The starting design was a 67-residue minibinder with two helices and a short tail, modelled against a bacterial DUF2218 domain-containing protein.

Starting binder: SSEELKALARELRKKSLYLNGIAQKIKAKIRQSDSPGMRGELEGELAEVRAAQGVVAAEIEREFLPD

Target: MMKSTTQIETVEGKRIAKRLLNHWKHKFEVEETEIYSKILMPTATVTLTAQQQHLEVIIENQQDDVERLEQVVIDHLNRMAQQEFAANWTHQE

Predicted structure:
Amino acid sequence: MMKSTTQIETVEGKRIAKRLLNHWKHKFEVEETEIYSKILMPTATVTLTAQQQHLEVIIENQQDDVERLEQVVIDHLNRMAQQEFAANWTHQE
Amino acid sequence: SSEELKALARELRKKSLYLNGIAQKIKAKIRQSDSPGMRGELEGELAEVRAAQGVVAAEIEREFLPD
Repeated sequence: MMKSTTQIETVEGKRIAKRLLNHWKHKFEVEETEIYSKILMPTATVTLTAQQQHLEVIIENQQDDVERLEQVVIDHLNRMAQQEFAANWTHQE
Repeated sequence: SSEELKALARELRKKSLYLNGIAQKIKAKIRQSDSPGMRGELEGELAEVRAAQGVVAAEIEREFLPD
């Protein structure tokens, strides 16, 4: 059980999170509020929160190997935004 | 179909949460163990749970992550 967090530099966080949520809602249960988009993947919960100059991404992983899901999430964010983001993940319990 | 994928995702998530709960309980017992023999048994049990978690992860790779 591990929590991964990154701050993606973008002023378009709300639009990007919406596109990702719409892309994945056909495979996973999703929750959307005015504050966050939440995606319930089988082994993790992904929460995206748009801020002024960042998109905060939190992955709550139910298994120890977090690197695959971190890569999947950033690859999809890159596709939704049509650019390549630098992601520095921090981990906490 | 979308409904079938979401149903499968929900079932896998239920199993993943269950396995994680078991793993956390075993980890807590290892942390509290004063006996090398007992700790070895508990580590064996944890490894079995991790193998089951690996089967779930492989199914996700196969069913959900091709695109």

The binder's first helix ran from target His26, Lys27 and Phe28, past the loop bearing Pro42 and Thr43, to Gln62. Its second helix returned by way of target Asp64, Gln63 and Arg68, leaving the tail near target Val72. All structures and outcomes here came from computational prediction, and none from experiment. Each variant was made from, and compared with, the best design so far, called the reference. Mutations always refer to the binder.

## Variant 1: R13M

Binder Arg13, in the first helix, lay against target Leu40 and Pro42 and hydrogen-bonded to Thr45 and the backbones of Met41 and Ala44. With methionine there, the design was predicted to bind much more weakly. It could not be placed reliably, probably because methionine's side chain cannot donate those hydrogen bonds.

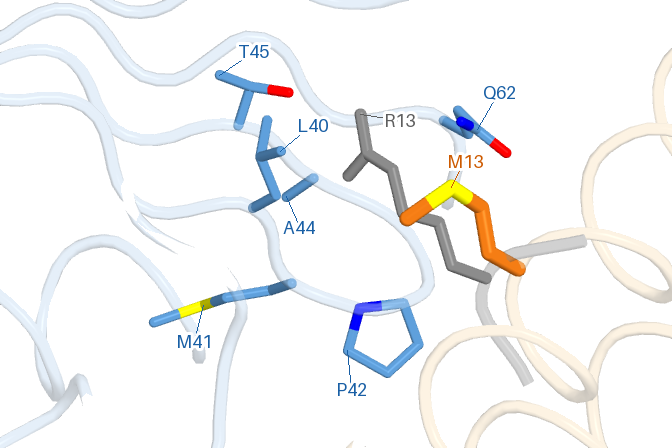
R13M beside target Leu40, Met41, Pro42, Ala44 and Thr45, with the old side chain gray, the new one orange and target residues blue. These views use one predicted model apiece and draw its polar contacts as dashes; a bond that most other predictions lack is treated as absent in the text.

## Variant 2: S2Y and R13I

S2Y replaced a serine bonded to the backbone of target His26, while R13I replaced the arginine beside target Pro42. Predicted binding was far weaker. No dependable pose emerged. Losing the arginine's bonds may have sufficed, though the tyrosine's share is unknown.

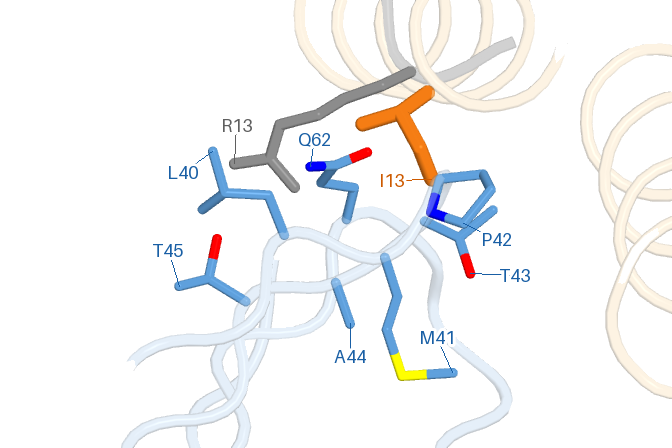
R13I, overlaid on the earlier design's pose, near target Leu40 through Thr45.

## Variant 3: V56N

Binder Val56, in the second helix, only grazed target Thr43. The asparagine variant was predicted to bind more weakly. Asn56 made no lasting target contact, and binder Leu12 and Gln53 lost hold of target Pro42 and Gln63, respectively. A polar residue poorly suited to helices may have unsettled the local packing.

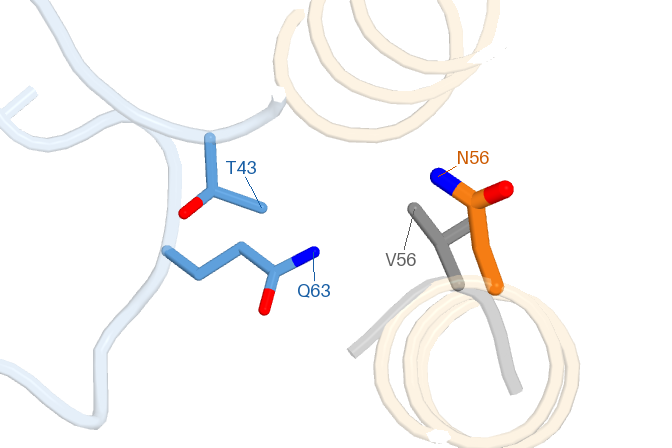
V56N near target Thr43 and Gln63.

## Variant 4: K6Y

K6Y put an aromatic ring where a first-helix lysine had rested along target His26, Lys27 and Phe28. Modelled binding weakened sharply. The binder's placement became too uncertain to read contacts, but a broad, rigid ring may not fit where a flexible chain did.

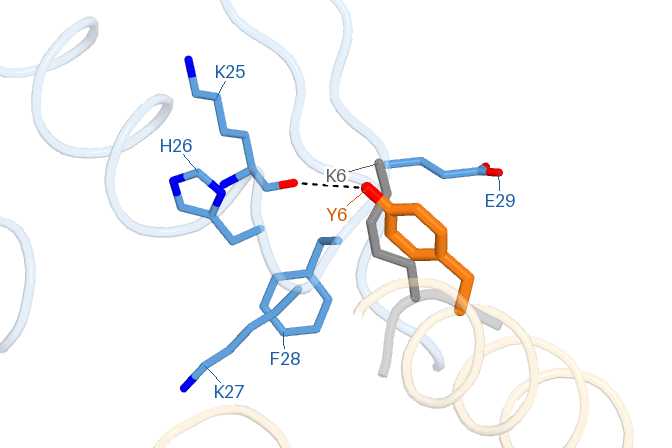
K6Y beside target Lys25 through Glu29.

## Variant 5: R13A and S16A

Alanines replaced binder Arg13, with its bonds around the target's Pro42 loop, and binder Ser16, which touched target Thr43 and hydrogen-bonded to Gln62. The pair was predicted to bind much more weakly. No reliable arrangement was found, plausibly because methyl groups offer neither the reach nor the polarity this patch needs.

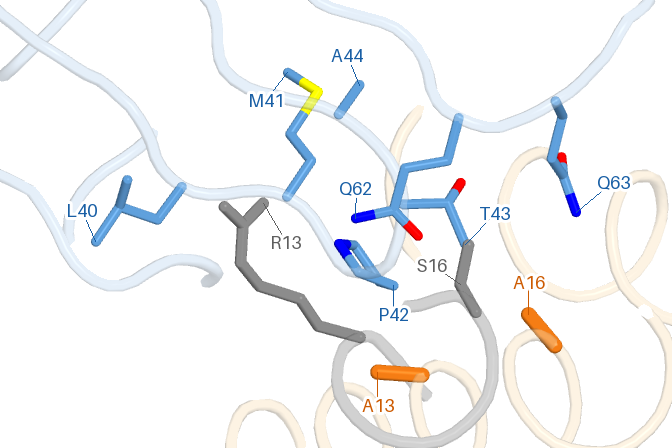
R13A and S16A with target Leu40 through Ala44, Gln62 and Gln63.

## Variant 6: N20S and G54A

Binder Asn20 leaned on target Gln62 from the first helix, whereas binder Gly54, in the second, had no regular target partner. With serine and alanine in their places, the design was predicted to bind more tightly and became the reference. Ser20 kept the contact and added a hydrogen bond to the backbone of Gln62. Ala54 still had no partner, but alanine generally stabilizes helices better than glycine. Either mutation could have been responsible.

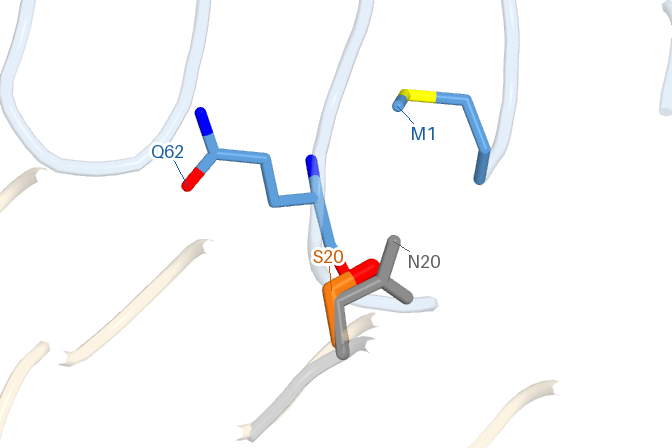
N20S near target Met1 and Gln62.

## Variant 7: R13N and S16T

R13N shortened the side chain bonded to target Met41, Ala44 and Thr45, and S16T added a methyl group beside target Thr43 and Gln62. Computed binding was weaker. Binder Asn13 touched target Pro42 and bonded to its backbone, while binder Thr16 met Thr43 and Gln62 without serine's hydrogen bond. Binder Gln53 also lost target Gln63. Asparagine was probably too short to rebuild the arginine's network.

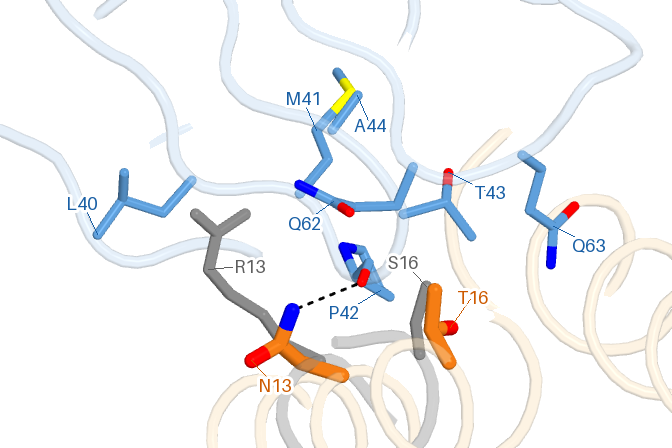
R13N and S16T facing target Pro42, Thr43, Gln62 and their neighbours.

## Variant 8: F64L

At the end of the second helix, binder Phe64 sat against target Lys27 and Phe28, its backbone bonded to that lysine. Leucine was predicted to make the design bind more tightly, and F64L was carried forward. Leu64 retained the backbone bond and the Phe28 contact. In the tail, the Pro66 backbone gained a hydrogen bond to target Lys27, and Asp67 gained one to target His76, suggesting that the smaller side chain let the tail settle closer.

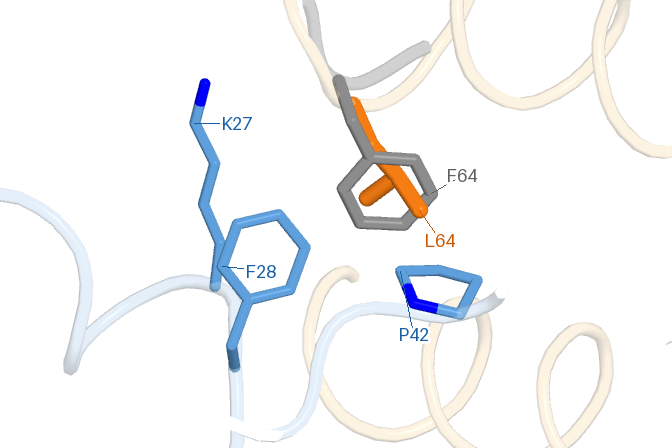
F64L beside target Lys27, Phe28 and Pro42.

## Variant 9: R13Q and L17V

R13Q exchanged the arginine at the target's Pro42 loop for a neutral amide, and L17V trimmed a leucine touching target Gln62. Predicted affinity fell steeply. Binder Gln13 kept only the Pro42 contact, while binder Val17 and Ser20 both lost Gln62. The middle of the first helix appeared to have lost its anchoring.

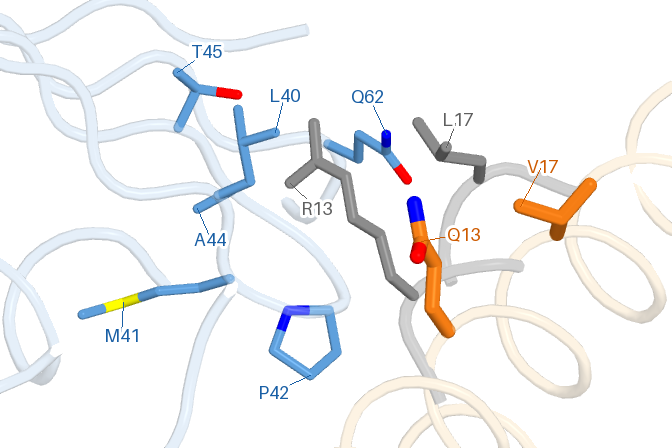
R13Q and L17V with target Met41, Pro42, Ala44, Thr45 and Gln62.

## Variant 10: S20T and D67Q

S20T altered the serine bonded to the backbone of target Gln62. D67Q neutralized the terminal aspartate, which hydrogen-bonded to target His23 and His76 and formed salt bridges with target Lys27 and Arg79. This variant was predicted to bind more weakly. Thr20 touched Gln62 without bonding, Gln67 held only His76 through its own backbone, and the binder's salt bridges to target Asp64 disappeared. Lost charge pairing probably contributed.

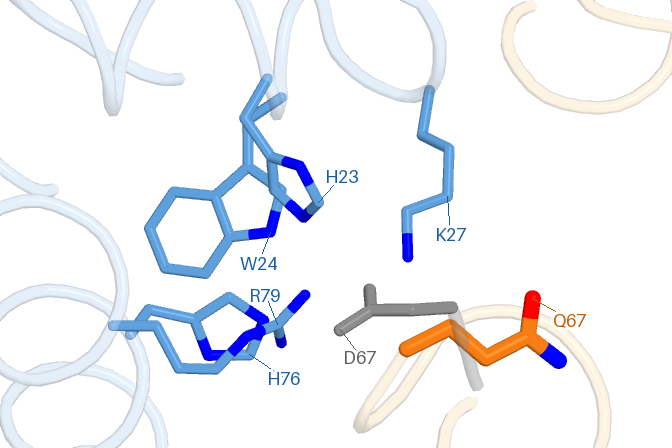
D67Q among target His23, Trp24, Lys27, His76 and Arg79.

## Variant 11: L65V

Leu65 in the binder's tail rested on target Val72. Shortening it to valine weakened predicted binding. Val65 no longer reached Val72, and its backbone took over binder Leu64's bond to target Lys27. The tail seemed to have shifted, gaining some contacts while the helices lost others at target Pro42 and Thr43.

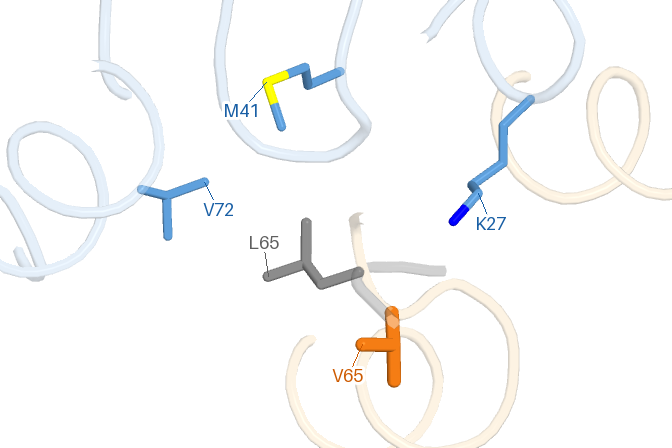
L65V near target Lys27, Met41 and Val72.

## Variant 12: Q53L

Binder Gln53, in the second helix, lay against target Gln63 and bonded to it through its own backbone. The leucine variant was expected to bind more weakly. Leu53 scarcely met Gln63, and binder Ser20 switched from target Gln62 to Gln63. A branched hydrocarbon may be a poor match for this polar loop.

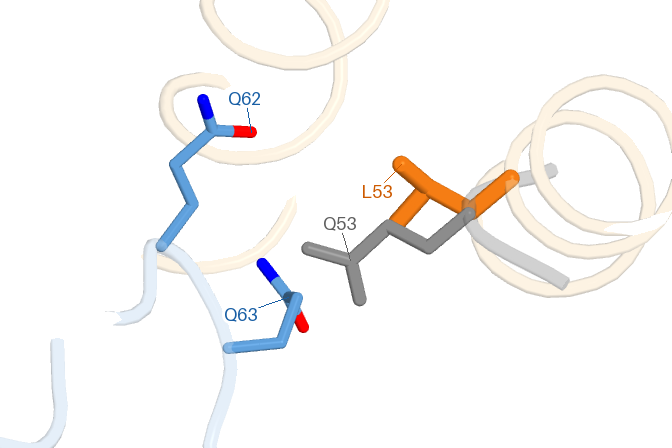
Q53L beside target Gln62 and Gln63.

## Variant 13: L17K and S20D

These mutations placed opposite charges at binder Leu17 and Ser20, both in contact with target Gln62. The result was predicted to bind far more weakly. Both new residues merely brushed Gln62, and binder Lys27 and Arg50 lost their salt bridges to target Asp64. The cost of stripping water from charged groups may have loosened this end of the interface.

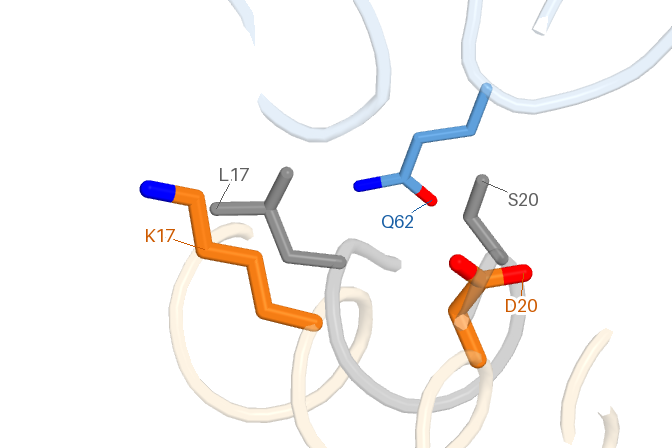
L17K and S20D around target Gln62.

## Variant 14: R39K and E48K

Lysines replaced binder Arg39 and Glu48, second-helix residues without persistent target contacts. Predicted binding was essentially unchanged, so the reference stayed. Neither lysine engaged the target, which likely explains why even a charge reversal was tolerated.

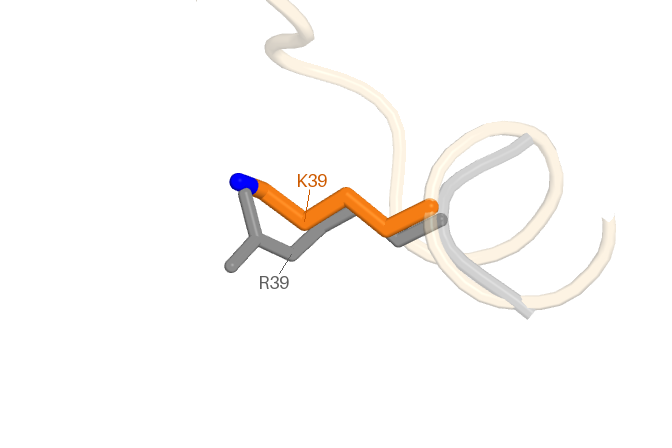
R39K, with no target residue close enough to draw.

## Variant 15: R10N

Binder Arg10 formed a salt bridge from the first helix to target Glu29. With asparagine, the design was predicted to bind more weakly. Asn10 hydrogen-bonded to Glu29, but a neutral amide probably could not replace the charge attraction. Binder Asp67 also lost its bond to target His23.

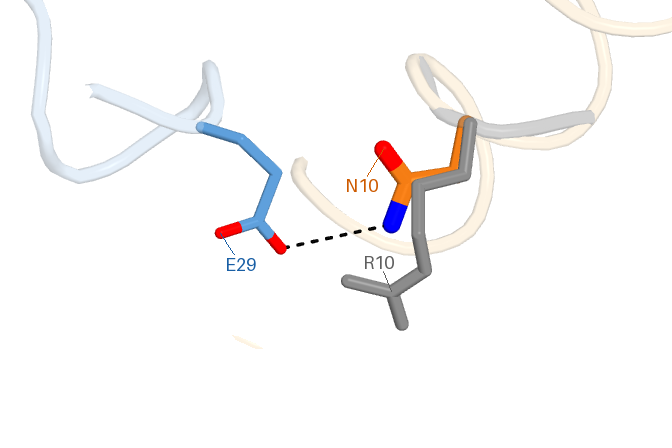
R10N opposite target Glu29.

## Variant 16: Q53M and D67Q

Q53M changed the glutamine beside target Gln63, and D67Q removed the charge paired with target Lys27 and Arg79. Computed binding dropped greatly. Binder Met53 touched Gln63 without the backbone bond, and binder Gln67 only skimmed target His23, His76 and Arg79. Polar contacts were lost at both sites, so both mutations may have mattered.

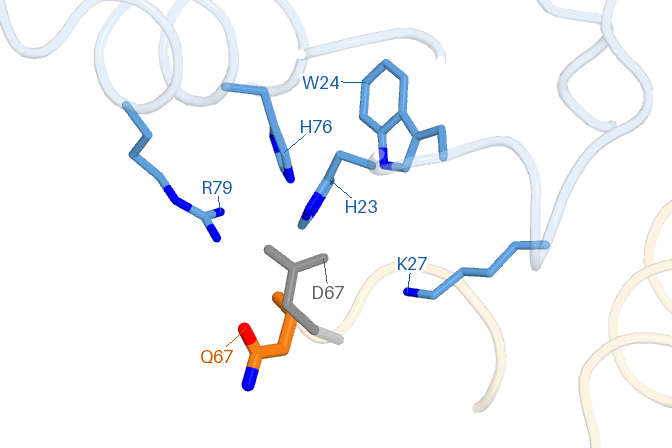
D67Q near target His23, Trp24, Lys27, His76 and Arg79.

## Variant 17: I60F

I60F enlarged a second-helix isoleucine that contacted target Pro42 and Thr43. This design was predicted to bind more tightly and became the reference. Phe60 kept those partners and also reached target Phe28, Met41 and Leu69, while binder Ala9, Ser16 and Leu64 gained contacts with Pro42. The ring apparently filled a hydrophobic hollow that isoleucine had left partly empty.

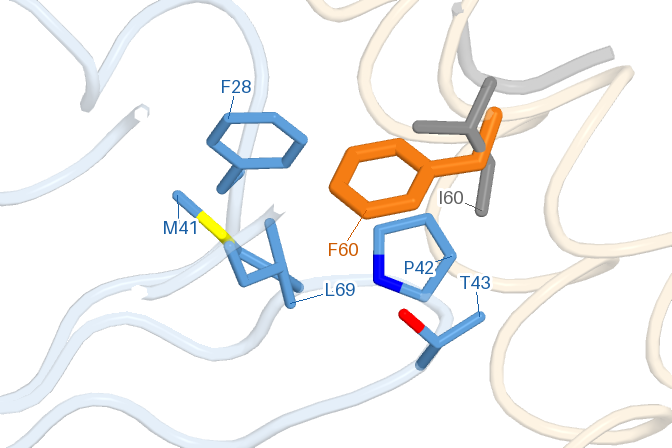
I60F among target Phe28, Met41, Pro42, Thr43 and Leu69.

## Variant 18: A9S and S20L

A9S added a hydroxyl to a first-helix alanine touching target Phe28 and Pro42, while S20L removed the hydroxyl beside target Gln62. Predicted binding held about level, and neither mutation was kept. Binder Ser9 made only glancing contacts, binder Leu20 met Gln62 without a hydrogen bond, and binder Lys27 lost its bridge to target Asp64. These losses do not explain the unchanged outcome.

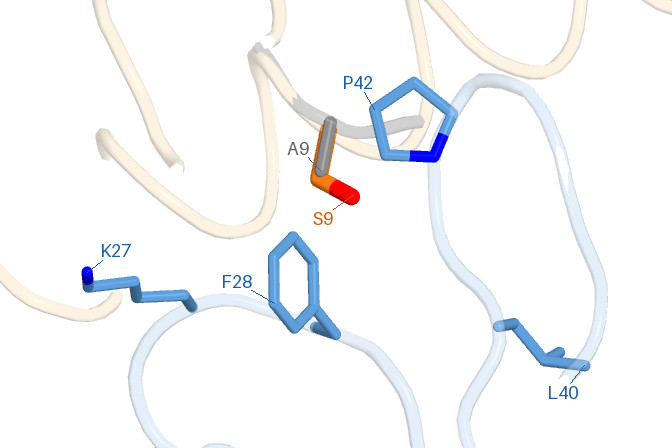
A9S near target Lys27, Phe28, Leu40 and Pro42.

## Variant 19: Q24M

Binder Gln24, in the first helix, lay just within reach of target Met1. The methionine variant was predicted to bind about as tightly as the reference, which was retained. Met24 had no stable target contact, consistent with a peripheral position.

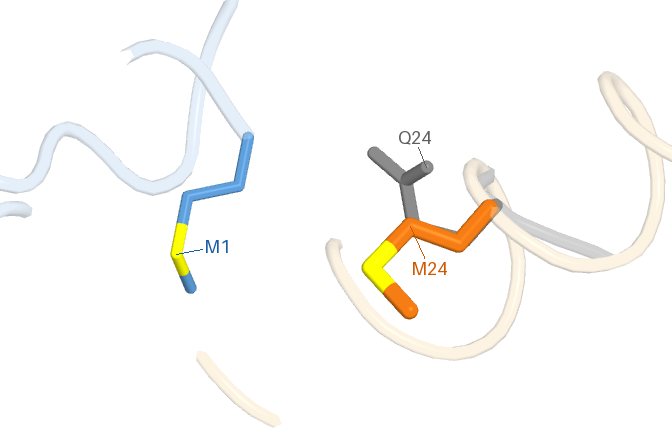
Q24M near target Met1.

## The final design

The best design was variant 17, carrying N20S, G54A, I60F and F64L. It was predicted to bind much more tightly than the start, and its interface was modelled with confidence.

Final binder: SSEELKALARELRKKSLYLSGIAQKIKAKIRQSDSPGMRGELEGELAEVRAAQAVVAAEFERELLPD

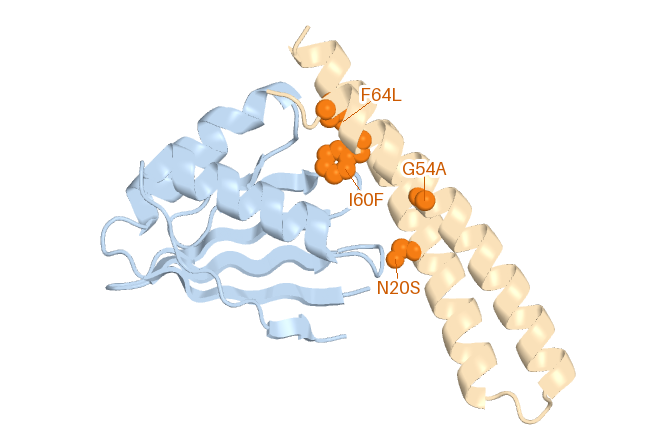
The final complex, with the target pale blue, the binder pale orange and side chains that differ from the start as orange spheres.

The predictions favored a hydrophobic centre around target Phe28 and Pro42, supplied by an aromatic ring at binder position 60 and leucine at 64, with binder Leu65 reaching target Val72. Fit seemed to matter more than bulk: phenylalanine helped at 60, but leucine outdid it at 64, and tyrosine fared far worse than lysine at 6.

Around that centre, they favored binder Arg13 for its bonds to the target backbone, since every variant lacking it fared worse. They also favored binder Arg10 opposite target Glu29, binder Gln53 beside target Gln63, and probably an acidic residue at 67 near target Arg79, although that position was never changed alone. Binder Ser20 and Ala54 helped as a pair, but the serine's hydrogen bond did not appear indispensable. On these predictions, the changes to avoid were shortening or neutralizing the charged anchors, charging positions 17 and 20 together, trimming Leu65, and replacing Val56 with asparagine.